Side-chain chemistry in a minibinder against peroxiredoxin

How does a protein grip a surface that offers few large side chains? This site on a peroxiredoxin from the Terrabacteria group is rich in glycine and alanine, with charged residues scattered among them, so a partner has to contend with both exposed backbone and charge. The starting design was a helical minibinder of 90 residues, and a script chose its substitutions. Structures and outcomes alike were computed, and none was confirmed by experiment.

The target sequence was: MSSKVVINLATGLEDAERVMIAFLVGGAATARGKQVAMFLTKDAVHLAVPGKAAGSPCEGCPPIERLFEQYADGGGELLVCPICVTARGLDGTEFAANARIAGATPLWEWIGDEPATVFSY

The binder began as: SEEEYRATRKQLINILRNLLRRVKDKEDQRIIARAIELLEKGEIEKISKEDKIRIFRLMKKFGFKGKRLLRKAKKLGDKEAVEIAKEIFK

Modelled complex:
């Protein structure tokens, strides 16, 4: 029985609806009590900076800051790719409470020997 | 409901796992790991008051939001944890 979920999110607010969907899927998983790691790469790493995951992705859509908070409240974790952080000048940045610097090796350590359901955005 | 209680317990366990990954002090790690074990067994009442206080202080130190933690303690029916959270996060 899989209780682990990995969400790959490689898109930042340049595609806000994709960010919304990633957090909706992640939030629904945490609401069921699943362990969720959202692996942030490329421009998605900005979302881990407090206040950056924000805005209305579309008319009638929930605000991203609400979805971010729901994900965090459910115990959702953000794994922030260190190479992508350095490439964007974010070294030393204070990230959200549920975020940590973690590349591929710590991601695999998080998965361990357990099966994980994977979603990619 | 019983479904909501179980989901809340799992969410708290996941938050504690996130905290455990950030805490460096070995004694604090042992306290958090034991709390996770007891919660997984459904034995929340066996978590000592001193350990609850230390865990909530660590949660505050690492930026976890007290209002949300207070709500989870209420949903779990842990009056001791509610009082500790009110004191630490006021």
């Amino acid at each position: 029985m899989s209780s682990k979920v990995v969400i790959n999110l490689a898109t930042g607010l340049e595609d806000a609806e994709r960010v919304m969907i990633a957090f909706l899927v992640g939030g629904a998983a945490t609401a069921r009590g699943k362990q969720v790691a959202m692996f942030l790469t490329k421009d998605a790493v900005h979302l881990a900076v407090p206040g950056k995951a924000a805005g209305s992705p579309c008319e009638g859509c929930p605000p991203i800051e609400r979805l971010f908070e729901q994900y965090a409240d459910g115990g959702g974790e953000l794994l922030v790719c260190p190479i992508c952080v350095t490439a964007r000048g974010l070294d030393g940045t204070e990230f959200a409470a549920n975020a940590r610097i973690a590349g591929a090796t710590p991601l695999w350590e998080w998965i361990g020997d357990e099966p994980a359901t994977v979603f990619s955005y | 409901s019983e479904e909501e209680y179980r989901a809340t317990r799992k969410q708290l366990i996941n938050i504690l796992r996130n905290l455990l990954r950030r805490v460096k002090d070995k004694e604090d790690q042992r306290i958090i790991a034991r709390a996770i074990e007891l919660l997984e067994k459904g034995e929340i009442e066996k978590i000592s008051k001193e350990d609850k206080i230390r865990i909530f202080r660590l949660m505050k130190k690492f930026g976890f939001k007290g209002k949300r933690l207070l709500r989870k303690a209420k949903k779990l029916g842990d009056k001791e944890a509610v009082e500790i959270a009110k004191e630490i996060f006021k």

Each variant was built on the best design so far, called the reference, and compared with it. Substitutions were always in the binder, and target residues are identified as such.

The first variant combined F62Y, in helix 3, with K65S, in a loop. F62 only grazed target A97, and K65 had no lasting partner. The modeled complex suggested that binding was essentially unchanged, and neither substitution was kept. Tyrosine still grazed A97 and serine stayed free, although binder R68 now touched target E69.

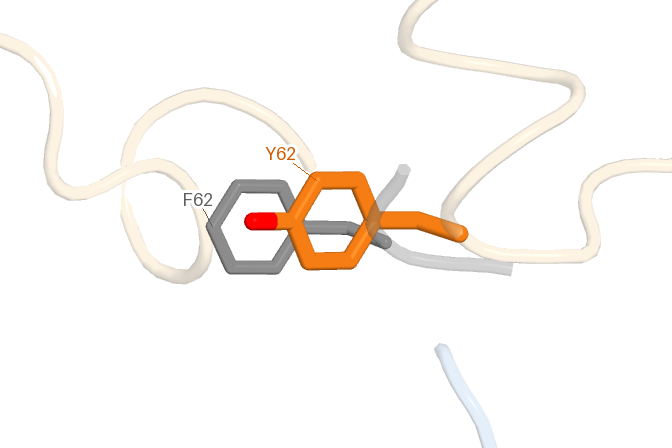
F62Y, with the old side chain gray and the new one orange; target residues, blue in other close-ups, are too distant to be drawn. Here and below, any dashes link polar atoms that lie close in one sampled model; the description keeps to bonds found in a majority of the models.

The next paired R22F with K65V at that same loop position. R22, in helix 1, lay against target A97 and hydrogen-bonded to its backbone. Once both were introduced, the predicted interaction weakened sharply. The binder could not be placed reliably on the target. Phenylalanine cannot donate arginine's hydrogen bond, but the two substitutions could not be judged separately.

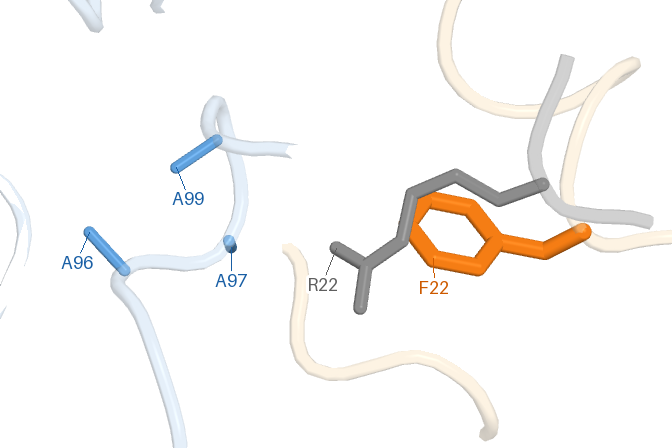
R22F with target A96, A97 and A99.

A7T and I15R came together in helix 1, where A7 brushed target A31 and G33, and I15 brushed target D73 and G75. The pair rendered the binder less potent in the prediction. Threonine reached target R32, and arginine formed a salt bridge with D73. Both contacts looked favorable, so they did not explain the loss.

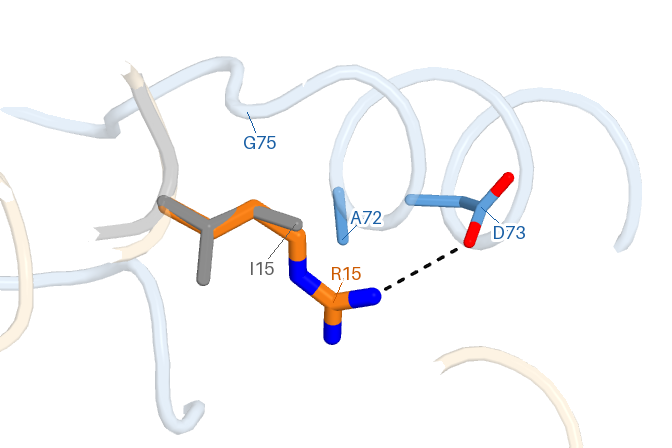
I15R with target A72, D73 and G75.

A7G removed the methyl group that lay near target A31 and G33. Modeling suggested that the binder lost affinity. Glycine made no stable contact, and its flexibility may also have made the helix less secure.

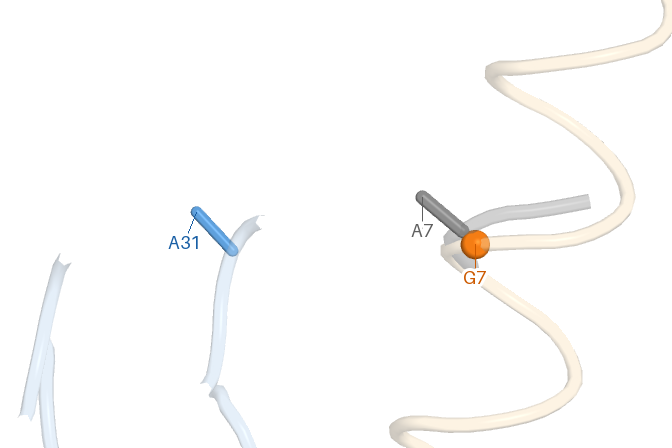
A7G with target A31.

K10S, at a helix 1 residue resting on target G33, was combined with R22F, which again replaced the donor to the backbone of target A97. Here, predicted binding got worse. Serine still touched G33 and phenylalanine still touched A97, but the hydrogen bond was gone. That was a plausible cause, though serine could have contributed.

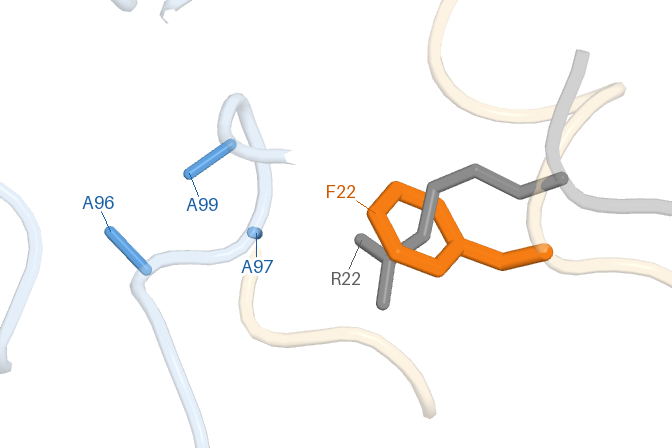
R22F beside target A96, A97 and A99.

Q11Y replaced a helix 1 glutamine that hydrogen-bonded to the backbone of target T30 and lay against target G74. The model suggested that this loosened binding greatly, and it yielded no trustworthy arrangement of the complex. A bulky, rigid ring probably could not stand in for a slender amide so near the target's main chain.

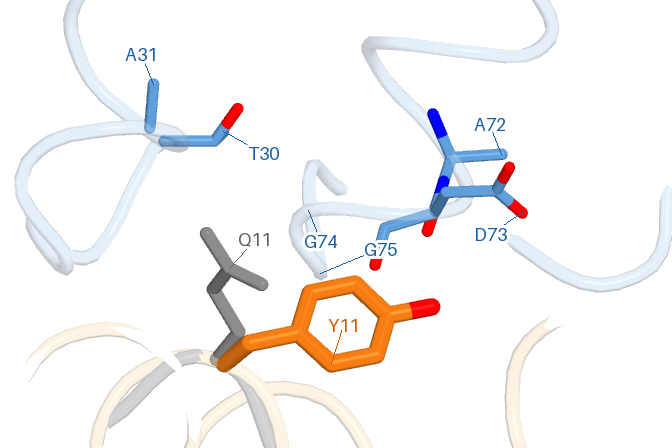
Q11Y laid onto the earlier design's pose, with target residues including T30, A31, D73 and G74.

A7I enlarged the alanine that skimmed target A31 and G33. With it in place, the computed interaction strengthened, and this variant became the reference. Isoleucine settled against target R32, whose charged tip sits on a stalk of methylene groups that could suit a nonpolar neighbor. Threonine had reached R32 too, but it was smaller, more polar and accompanied by I15R.

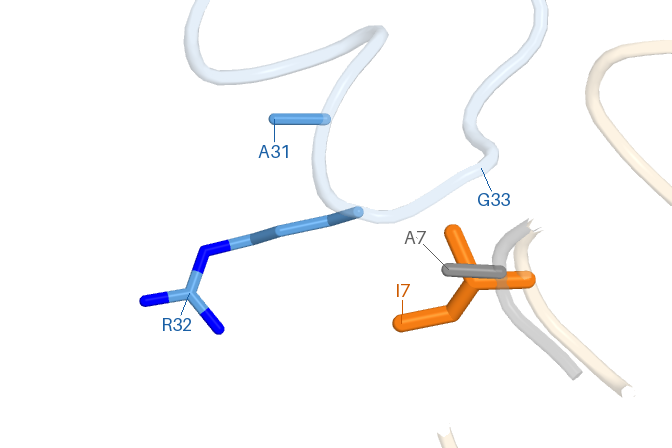
A7I with target A31, R32 and G33.

R22K was tried with K74E. In this reference R22 hydrogen-bonded to the backbone of target A96 and A97, while K74, in helix 4, had no regular contact. Together they made the binder more potent in the model, and both were carried forward. Lysine bonded to the backbone of target A96 and A99, and binder N18 gained a bond to the backbone of target G76 and contact with target N98. Lysine may have fitted this stretch better, although E74, while still unengaged, could have acted through overall charge.

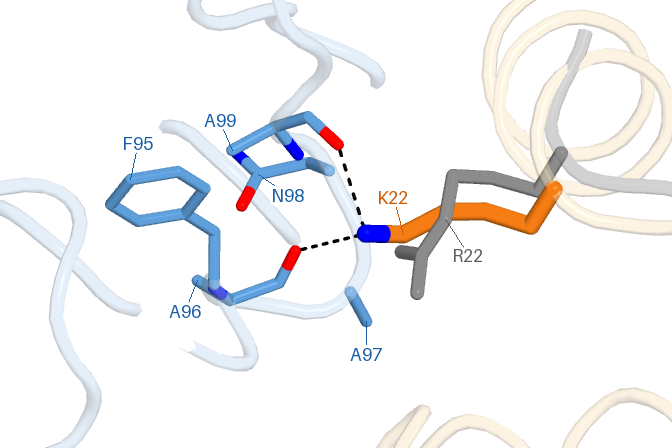
R22K with the target stretch from F95 to A99.

K22M and R68A followed. K22 held those backbone bonds, and R68, in helix 4, formed a salt bridge with target D73. Modeling suggested a loss of affinity. Methionine touched target A97 and alanine touched D73, but neither kept its predecessor's polar interactions. Binder N18 also lost its bond to target G76 and its contact with target E77. This variant alone could not apportion the blame.

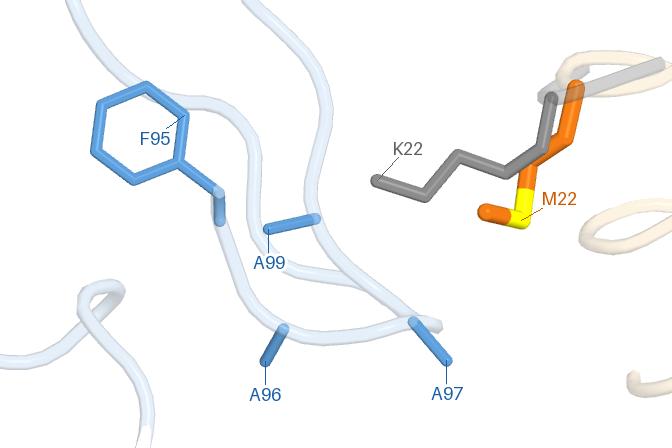
K22M with target F95, A96, A97 and A99.

R68A was then made by itself, replacing the arginine paired with target D73. Predicted binding got better, and A68 entered the reference. Alanine still touched D73, while binder R17 gained a hydrogen bond to target Q35 and K22 gained one to the backbone of target A97. K22 no longer nestled against A97, however, and N18 let go of target G76 and N98. The shorter side chain may have let the interface resettle. The comparison also singled out K22M as the liability in the preceding pair.

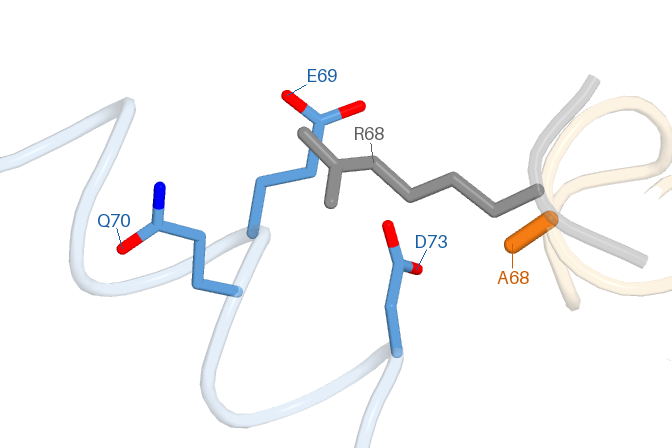
R68A with target E69, Q70 and D73.

K10N and N18I both altered helix 1. K10 rested on target G33, while N18 hydrogen-bonded to the backbone of target G75 and touched target E77. The modeled complex suggested tighter binding, and both substitutions were kept. N10 stayed on G33, I18 lay against target E77 and N98, and binder I15 closed onto G75. Binder R21 eased away from E77, keeping its salt bridge, and K22 lost its bond to target A96. Better nonpolar packing may have outweighed the lost bonds, though neither substitution was tested alone.

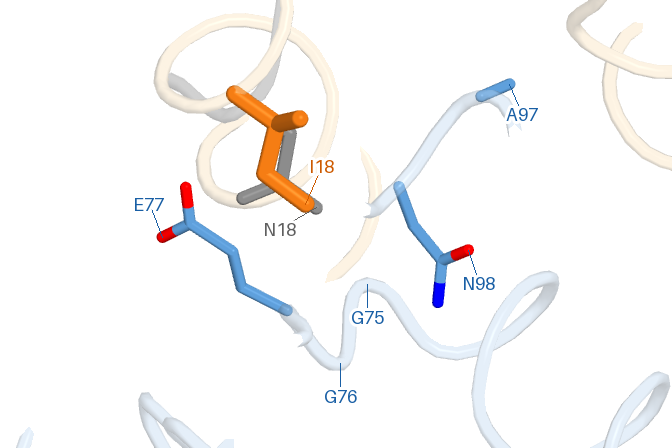
N18I with target G75, G76, E77, A97 and N98.

N14S came with F62M. N14, in helix 1, bonded to the backbone of target K34 and touched target Q35 and G75, while F62 skimmed target A97. Once they were introduced, the predicted interaction persisted much as before, and the reference stood. Serine kept only the G75 contact, and methionine remained marginal. Binder I7 gained contact with target G33 and N10 bonded to its backbone, perhaps compensating.

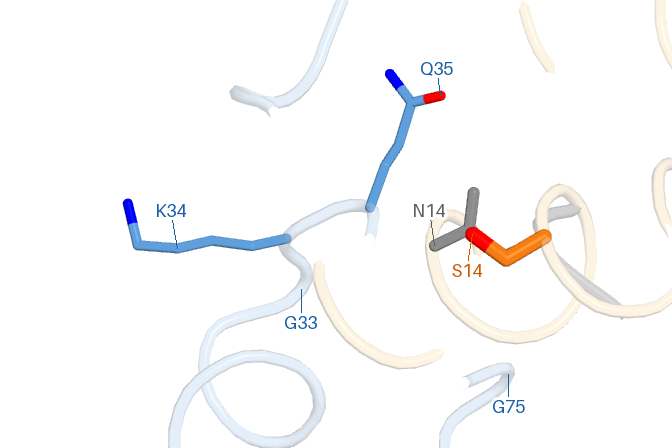
N14S with target G33, K34, Q35 and G75.

I18N and K22F replaced the isoleucine against target E77 and N98 and the lysine bonded to the backbone of target A97 and A99. They rendered the binder far less potent in the prediction. N18 recovered its bond to target G75, but F22 found no stable partner, and binder N14, I15 and R17 each lost a contact. Changing both positions seemed to disturb much of helix 1.

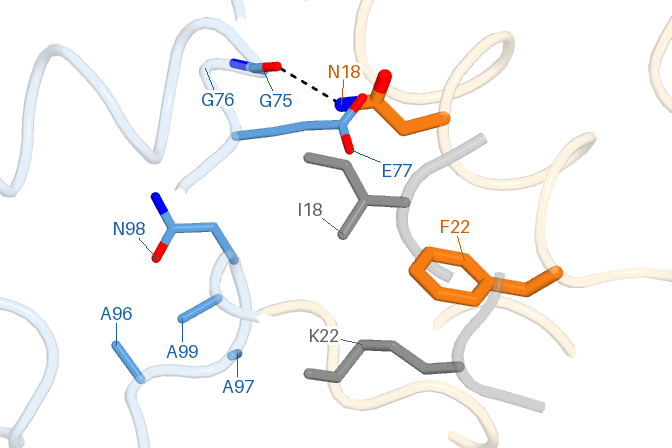
I18N and K22F with target G75 to E77 and A96 to A99.

I18Y, alone, put an aromatic ring where isoleucine met target E77 and N98. Modeling suggested that the binder lost a great deal of affinity. Tyrosine touched both residues and target A97 as well, but a salt bridge that binder K65 made with target E69 in the reference disappeared. The ring may have been too bulky to let the rest of the binder sit properly.

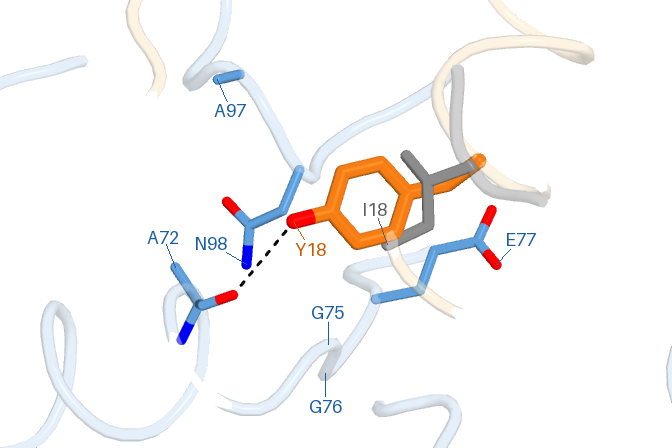
I18Y with target residues including E77, A97 and N98.

I15L was paired with F62Y, at residues that respectively leaned on target G75 and brushed target A97. For this pair, computed binding stayed about where it was, and neither was adopted. Both kept their predecessors' contacts, suggesting that these conservative changes were tolerated. Extra packing by binder I18, R21 and K22 brought no clear benefit.

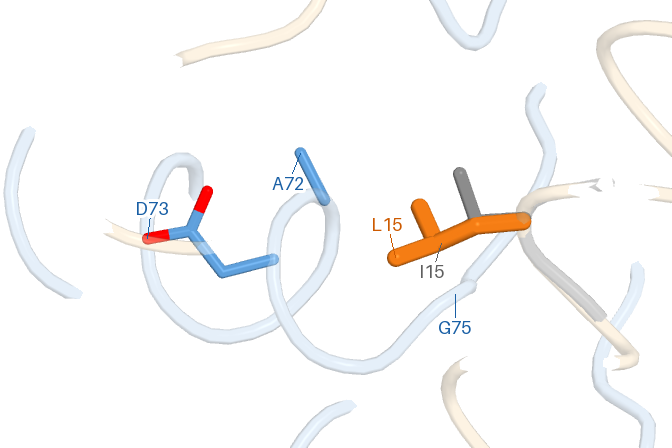
I15L with target A72, D73 and G75.

I7Q and I18K replaced two isoleucines, the first against target R32 and the second against target E77 and N98. The modeled complex suggested much looser binding. Glutamine still touched R32. Lysine bonded to the backbone of target G75 and touched E77, but formed no salt bridge and left N98. Binder R17 traded target Q35 for target M1, and binder F64 lost its contact with target A97. Polar side chains probably served less well at one or both positions.

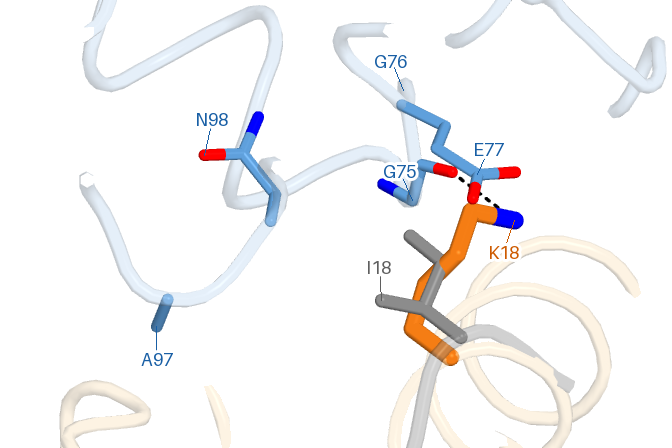
I18K with target G75, G76, E77, A97 and N98.

I31V shortened a helix 2 residue that had no sustained contact with the target. The predicted interaction persisted essentially unaltered, and the reference was retained. Valine made no contact either, so the missing carbon presumably mattered little to the interface.

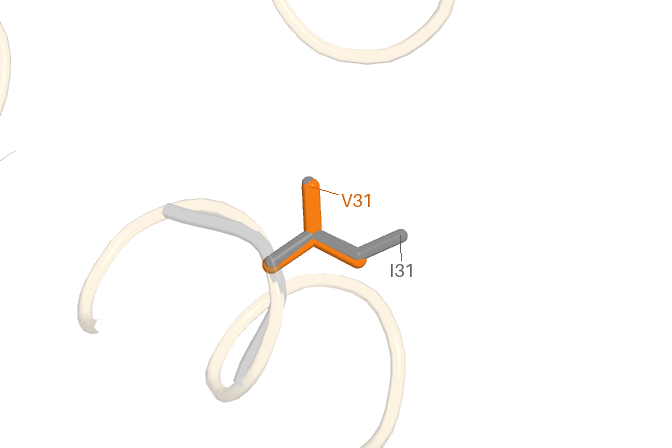
I31V, with no target residue near enough to be drawn.

N10S changed the residue resting on target G33. It left the binder neither clearly more nor less potent in the model, and was not kept. Serine touched G33 just as asparagine and lysine had, suggesting that this contact demanded no particular side chain.

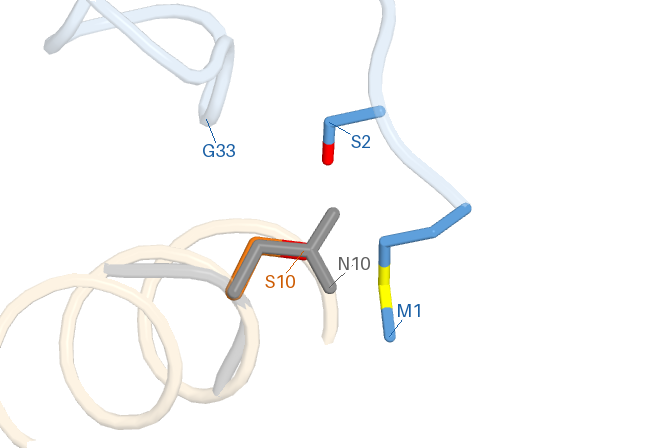
N10S with target M1, S2 and G33.

F62Y, on its own, added a hydroxyl to the ring that grazed target A97. Modeling suggested that the binder retained about the same affinity, so the reference stood. Tyrosine also only grazed A97, as might be expected at the rim of an interface.

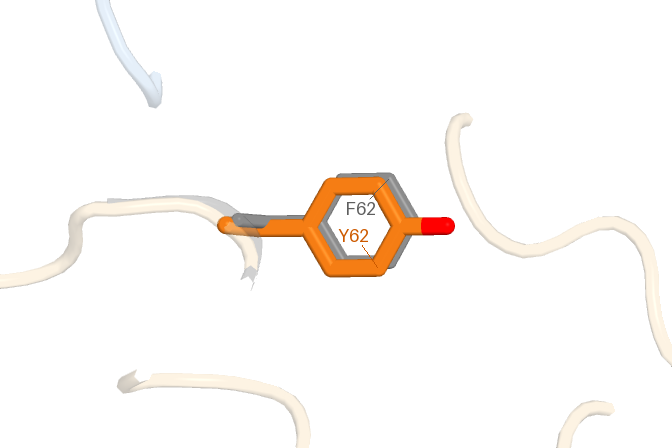
F62Y, with no target residue close enough to appear.

The best design overall was the reference established by K10N and N18I, which also carried A7I, R22K, R68A and K74E. It was predicted to bind far better than the starting design, and its interface was modeled with confidence.

Its sequence was: SEEEYRITRNQLINILRILLRKVKDKEDQRIIARAIELLEKGEIEKISKEDKIRIFRLMKKFGFKGKALLRKAEKLGDKEAVEIAKEIFK

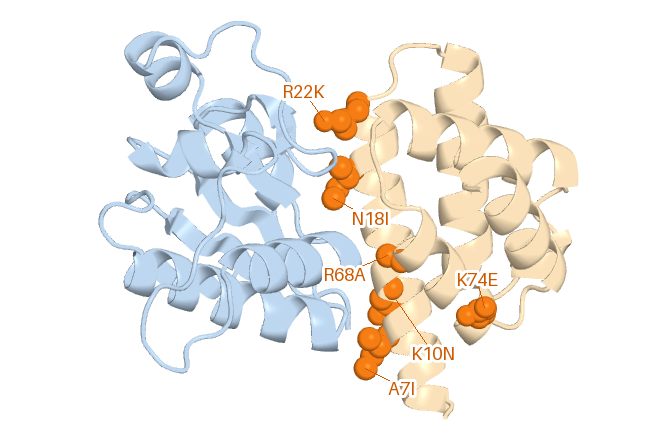
The whole final complex, with the target pale blue, the binder pale orange and side chains that differ from the start as orange spheres.

What, then, did this target want? The predictions favored a binder whose first helix carried most of the interface, mixing hydrogen-bond donors for exposed backbone with moderately sized aliphatic side chains. They favored glutamine at binder position 11 for the backbone of target T30, and lysine at 22 for the backbone of target A97 and A99. Isoleucine suited position 7, against target R32, and position 18, against target E77 and N98, while isoleucine or leucine served at 15, over target G75. Beside target D73, alanine at 68 was preferred to a salt-bridging arginine. Binder R17, R21, F64, K65 and K72 added contacts whose individual worth was not isolated, while positions 10, 14, 31 and 62 showed some tolerance.

The predictions argued against glycine at 7, tyrosine at 11 or 18, and side chains unable to donate a hydrogen bond at 22. Less certainly, because they came in pairs, they also disfavored arginine at 15 and lysine at 18, despite the acidic target residues nearby. On this surface, modeled binding appeared to depend more on fit and well-placed backbone hydrogen bonds than on matching every charge.